# Reshaping a minibinder against a head-tail adaptor protein

An arginine lies on a strand of the head-tail adaptor protein, with exposed greasy side chains nearby and an arginine-rich loop farther along. A helical minibinder of 71 residues was modelled across this site, and a script changed it a few residues at a time. All structures and binding effects here were computed, and none was tested experimentally.

Target sequence: MLACTETITHIRLCYDRKTDLESYICTAIHGVSWFGKLIATPENKGLTGAAKITVRIPEDAMPDITIRNGDFIVRGAVDAIETQADLKGLEYFTVLSVGDNRRSRRKDLRHWAVSGA

Starting binder, the first lead: PEEIMRRFDRIAESAKSPEEAVDGVEDALLRVIKDNPDFSEEERLEIAHAAFEIVEKYNARLDELERLRNQ

## Phenylalanine 52 to tyrosine, asparagine 59 to glutamine, aspartate 63 to glutamate

On the binder's third helix, Phe52 lay against target Met1, Arg56 and His111, Asn59 hydrogen-bonded to target Asn101, and Asp63 paired with target Arg103. Predicted binding was reduced. Tyr52 kept its neighbours, but the longer Gln59 and Glu63 lost their bonds, suggesting that reach mattered. Binder His49 also lost its hydrogen bond to target Arg56.

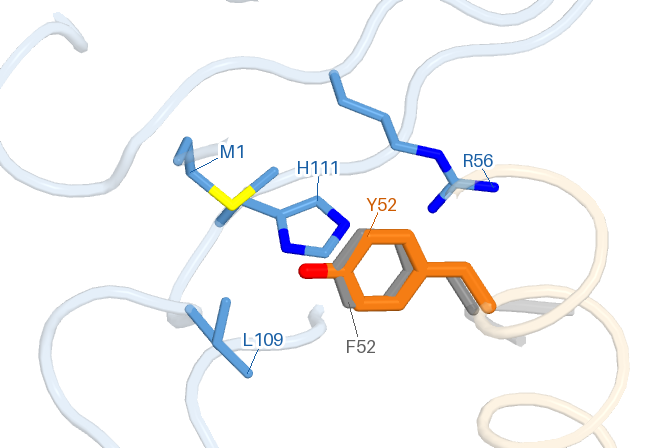
Phenylalanine 52 to tyrosine near target Met1, Arg56 and His111, with the old side chain gray, the new orange and target residues blue. Only one of the repeated predictions is pictured each time, with dashes for its possible hydrogen bonds; the text goes by what most predictions agree on, which may be fewer bonds.

## Leucine 45 to phenylalanine, glutamate 46 to aspartate, phenylalanine 52 to tyrosine

Earlier in that helix, Leu45 and Glu46 rested on target Phe35, the leucine also touching Ala3, while Phe52 sat by target Arg56. The result was a large predicted loss. Phe45 kept its partners, Asp46 hardly reached Phe35, and Tyr52 left target Met1. The bulkier rings may have fitted poorly.

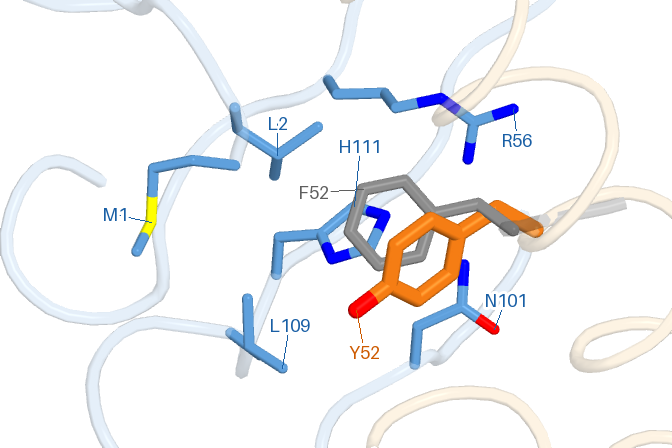
Phenylalanine 52 to tyrosine beside target Met1, Arg56 and His111.

## Leucine 30 to lysine, glutamate 56 to histidine, aspartate 63 to phenylalanine

Leu30, on the second helix, touched target Leu109. Binder Glu56 and Asp63 formed salt bridges with target Arg56 and Arg103, respectively. The modelled interface deteriorated sharply. Lys30 found target Asp108, but His56 and Phe63 gave up their bridges. Removing two acids while adding a base probably suited this positive surface badly.

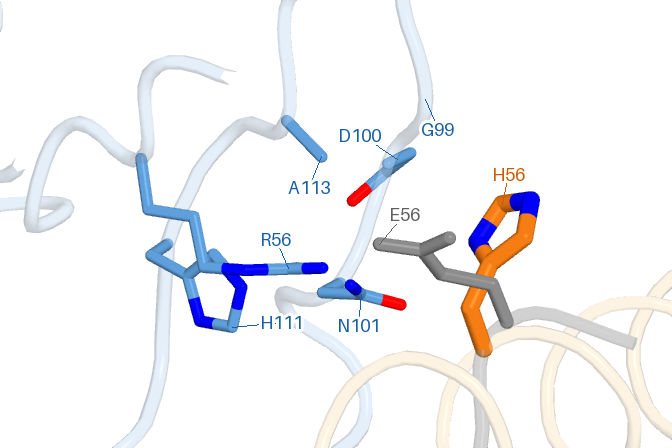
Glutamate 56 to histidine among target Arg56, Gly99 and Asn101.

## Aspartate 27 to valine, glutamate 46 to threonine, leucine 62 to phenylalanine

Asp27 paired with target Arg106, Glu46 touched target Phe35, and Leu62 leaned on target Arg103. Predicted binding was essentially unchanged, so the lead stayed. Val27 and Thr46 only grazed their partners, while Phe62 held its contact. Binder Glu66 lost its bridge to Arg103, but binder Glu19 gained one to target Arg105, perhaps compensating.

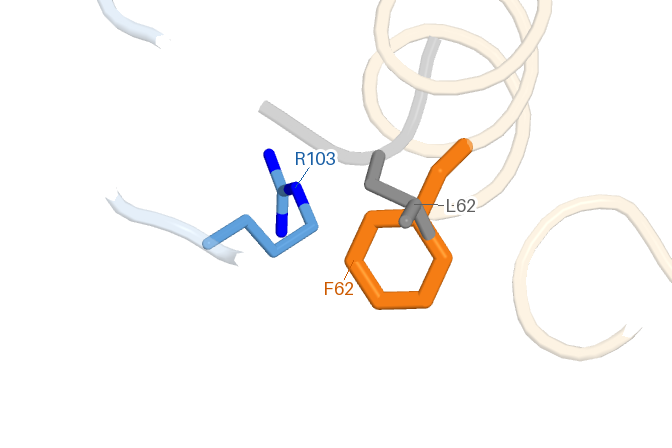
Leucine 62 to phenylalanine beside target Arg103.

## Leucine 29 to phenylalanine, glutamate 53 to lysine, leucine 62 to phenylalanine, glutamate 66 to aspartate

Leu29 met target Leu2, Glu53 paired with target Lys52, and Leu62 and Glu66 engaged target Arg103. This mutant was predicted to bind more weakly. Both Arg103 contacts survived, but Phe29 scarcely touched Leu2 and Lys53 lost the bridge. Placing a positive charge near target Lys52 and Arg56 was a plausible cost.

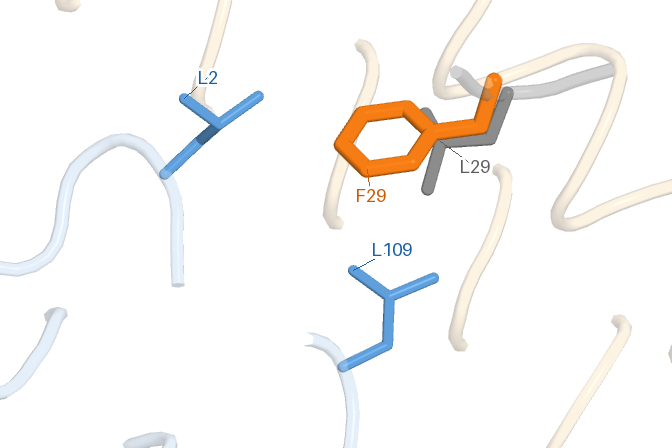
Leucine 29 to phenylalanine near target Leu2 and Leu109.

## Leucine 45 to tyrosine, histidine 49 to tryptophan, leucine 62 to tyrosine

Leu45 and His49 shared target Phe35, His49 also hydrogen-bonded to target Arg56, and Leu62 touched target Arg103. The combination was predicted to be strongly deleterious. Tyr45 bonded to the backbone of target Ala3, and Tyr62 stayed on Arg103. Trp49 spread to target Lys37 and Lys52 but lost the Arg56 bond, which extra bulk apparently could not replace.

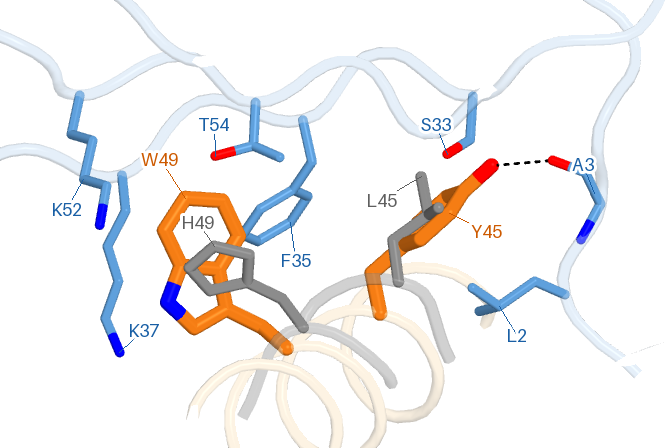
Leucine 45 to tyrosine and histidine 49 to tryptophan around target Ala3, Phe35 and Lys52.

## Glutamate 26 to valine, leucine 29 to tryptophan, glutamate 56 to tryptophan

Glu26 engaged target Ser104, Arg106 and Leu109, Leu29 touched target Leu2, and binder Glu56 bridged to target Arg56. A large predicted loss followed, with no reliable placement of the binder. New contacts were therefore unknown, though exchanging two acids for hydrophobic residues may have contributed.

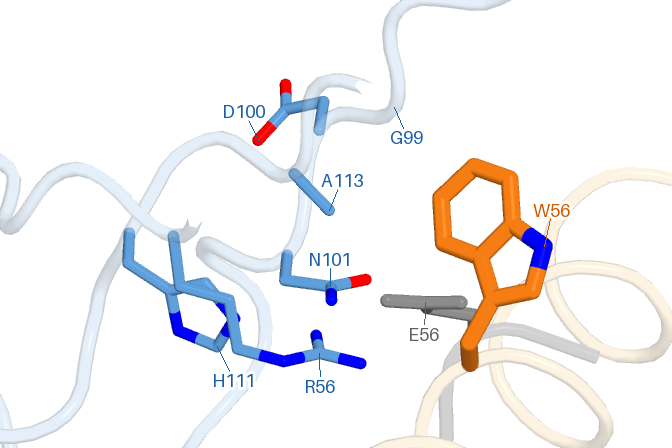
Glutamate 56 to tryptophan with target Arg56, Asn101 and His111.

## Glutamate 26 to aspartate, glutamate 41 to arginine, leucine 62 to tyrosine

Glu26 bonded to target Ser104 and Arg106, Glu41 on the third helix brushed target Ala3 and Thr5, and Leu62 met target Arg103. The set was predicted to be neutral and was not kept. Asp26 held Ser104 but lost Arg106, and although Tyr62 stayed on Arg103, binder Glu66 let go. Arg41 bonded to target Ala3, Thr5 and Glu6, possibly offsetting those losses.

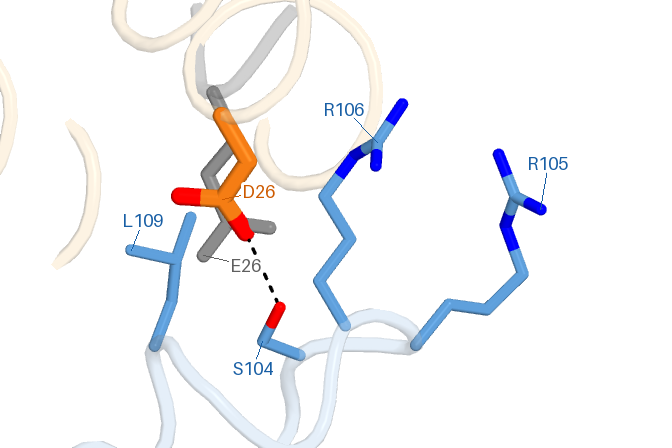
Glutamate 26 to aspartate beside target Ser104, Arg106 and Leu109.

## Aspartate 27 to glutamate, glutamate 41 to leucine, asparagine 59 to aspartate

Asp27 paired with target Arg106, Glu41 skimmed target Ala3, and Asn59 bonded to target Asn101. Predicted binding was about the same, leaving the lead in place. Glu27 lost its bridge, Leu41 settled on Ala3, and Asp59 exchanged its hydrogen bond for a bridge to target Arg103. The trades seemed to cancel.

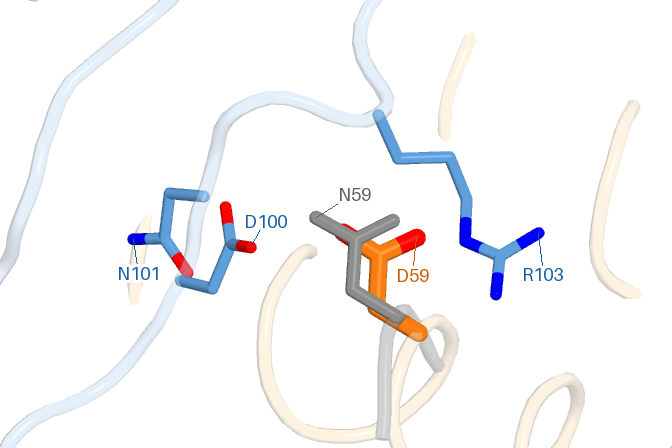
Asparagine 59 to aspartate near target Asn101 and Arg103.

## Methionine 5 to phenylalanine, glutamate 42 to glycine, leucine 62 to isoleucine

Met5, on the first helix, and Glu42, on the third, made no lasting target contact, while Leu62 touched target Arg103. Predicted binding improved, and this mutant became the current lead. Phe5 and Gly42 stayed clear of the target, Ile62 kept Arg103, and binder Asp23 added a backbone hydrogen bond with target Arg106. Such modest differences did not clearly explain the gain.

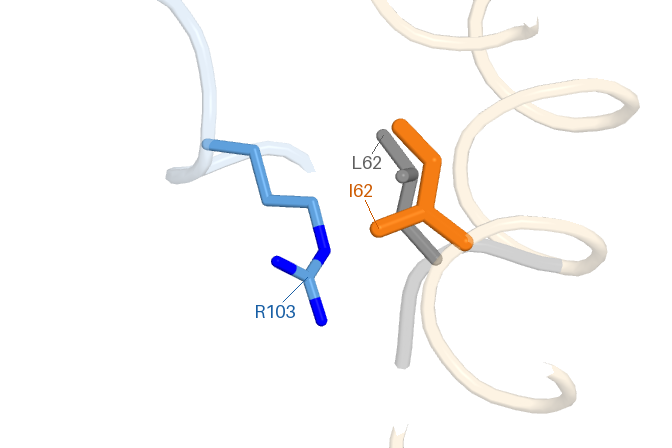
Leucine 62 to isoleucine beside target Arg103.

## Glutamate 26 to lysine, aspartate 27 to leucine, isoleucine 33 to glutamate, histidine 49 to phenylalanine

Glu26 and Asp27 both paired with target Arg106, Ile33 touched target Leu2, and His49 bonded to target Arg56. Predicted binding fell steeply, and the complex could not be modelled with confidence. Lysine might have repelled Arg106 just as both its acidic partners vanished, and phenylalanine could not supply histidine's hydrogen bond.

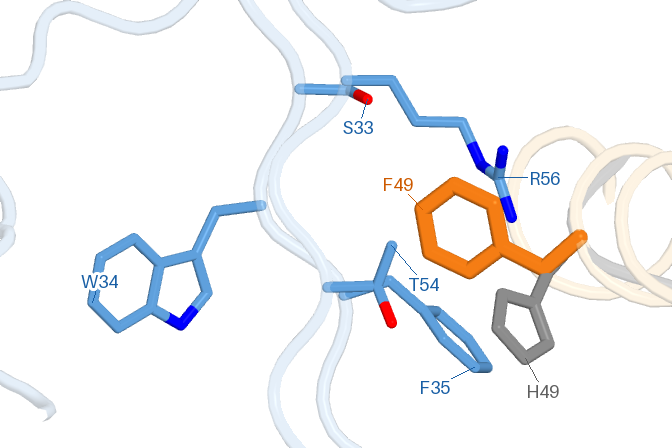
Histidine 49 to phenylalanine, laid onto the earlier design's pose, near target Phe35, Thr54 and Arg56.

## Glutamate 3 to proline, valine 22 to alanine, alanine 48 to serine, glutamate 56 to leucine

Glu3 and Val22, on the first and second helices, had no steady target partners. Ala48 grazed target Leu2, and binder Glu56 bonded to target Arg56 and Asn101. A predicted gain made this mutant the current lead.

Pro3, Ala22 and Ser48 added no contacts. Leu56 lay against target Gly99 and Asn101, bonding to the latter through backbone, while binder Glu53 picked up target Arg56. That handover may have covered the lost charge, although no single change could be credited.

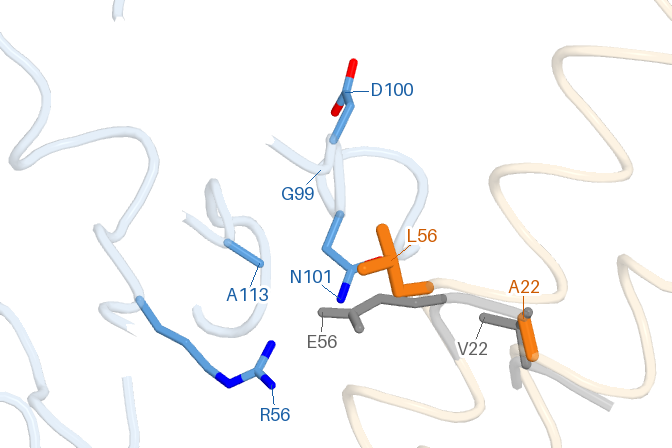
Glutamate 56 to leucine and valine 22 to alanine, with target Arg56, Gly99 and Asn101.

## Glutamate 53 to aspartate, isoleucine 62 to asparagine, glutamate 66 to isoleucine

Glu53 now bridged target Lys52 and Arg56, while Ile62 and Glu66 held target Arg103. The modelled interface deteriorated. The shorter Asp53 reached only Arg56, and Asn62 and Ile66 had little contact with Arg103. Since neutral mutants had also lost the Glu66 bridge, losing Lys52 or the hydrophobic contact at binder position 62 seemed likelier causes.

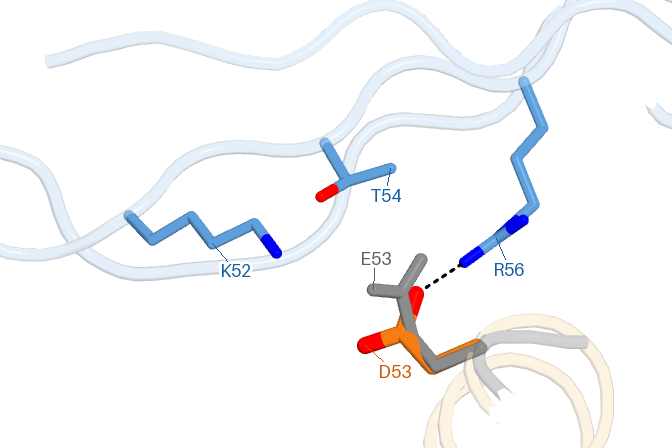
Glutamate 53 to aspartate near target Lys52 and Arg56.

## Isoleucine 33 to methionine, phenylalanine 52 to leucine, leucine 56 to glutamate

Ile33 touched target Leu2, Phe52 lay against target Met1, Arg56 and His111, and Leu56 met target Gly99 and Asn101. The mutant was predicted to bind more tightly and became the current lead.

Met33 left the interface, and Leu52 touched only Arg56. The restored Glu56 took back the Arg56 bridge from binder Glu53, and now also hydrogen-bonded to target His111 and touched target Ala113. The smaller neighbour at binder position 52 may have made room for this arrangement.

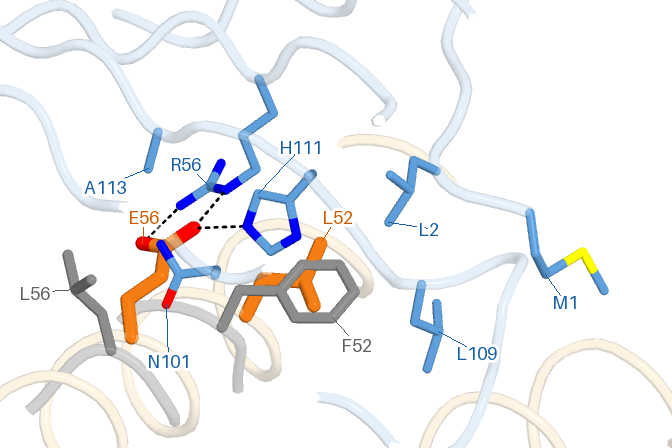
Leucine 56 to glutamate and phenylalanine 52 to leucine near target Arg56, His111 and Ala113.

## Arginine 44 to phenylalanine, histidine 49 to tyrosine, glutamate 56 to tryptophan

Arg44, on the third helix, skimmed target Ala3, while binder His49 and Glu56 both bonded to target Arg56. These changes were predicted to be highly deleterious, and no trustworthy pose emerged. Large rings replacing both polar partners of Arg56 probably crowded the site.

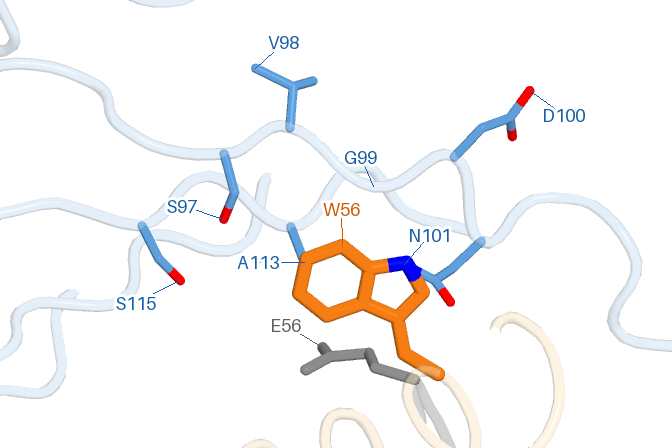
Glutamate 56 to tryptophan, laid onto the earlier design's pose, near target Gly99, Asn101 and Ala113.

## Aspartate 27 to glutamate, leucine 30 to glutamine, asparagine 59 to glutamine

Asp27 paired with target Arg106, Leu30 rested on target Arg106 and Leu109, and Asn59 bonded to target Asn101. Predicted binding was greatly reduced, with the binder's position left uncertain. Glu27 had appeared in a neutral mutant, so suspicion fell on the glutamines, one replacing a greasy contact and the other perhaps too long.

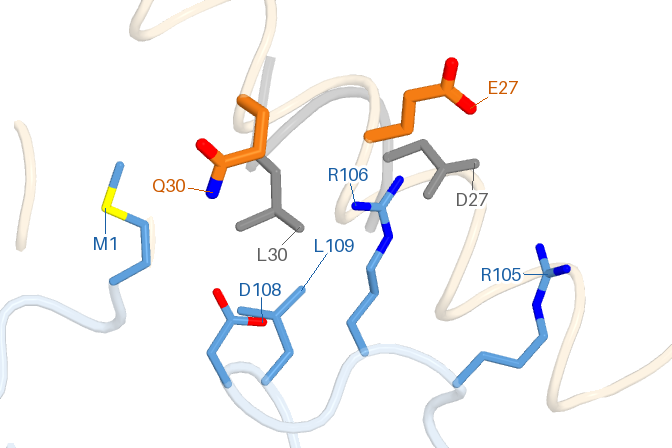
Leucine 30 to glutamine and aspartate 27 to glutamate, laid onto the earlier design's pose, near target Arg106 and Leu109.

## What this target wants from a binder

The best design was the lead that introduced Met33 and Leu52, carrying forward Pro3, Phe5, Ala22, Gly42, Ser48 and Ile62. Its interface was confidently modelled, and its predicted binding was far better than the starting binder's.

Final sequence: PEPIFRRFDRIAESAKSPEEAADGVEDALLRVMKDNPDFSEGERLEISHAALEIVEKYNARIDELERLRNQ

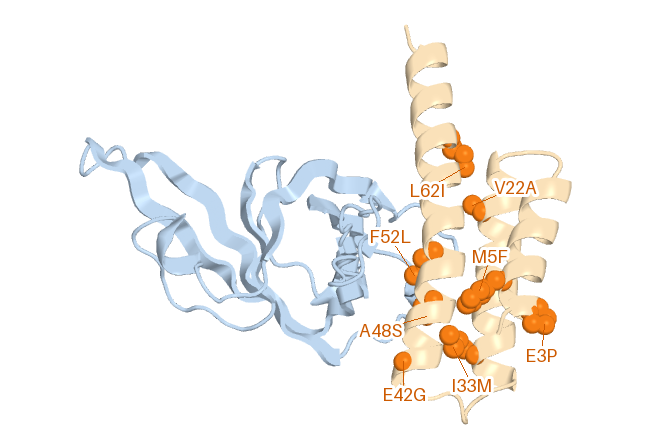
The final complex, with the target pale blue, the binder pale orange and side chains that differ from the start as orange spheres.

The predictions favored surrounding target Arg56 with binder His49, Leu52 and Glu56, with Glu53 reaching target Lys52. Leucine also served at binder position 56 when Glu53 covered the arginine. Along the target's basic loop, they favored acids: binder Asp23 for Arg105, Glu26 for Ser104, Asp27 for Arg106, and Asp63 and Glu66 for Arg103, though the Asp27 and Glu66 bridges appeared dispensable. Binder position 59 suited a short polar residue, while Leu30, Leu45 and Ile62 supplied hydrophobic contacts with target Leu109, Phe35 and Arg103, respectively.

With the caveat that changes always came in groups, the predictions argued against larger rings at binder positions 29, 45, 49 and 56, tyrosine at 52, glutamine at 59, polar residues at 30, and lysines facing the target's positive charges.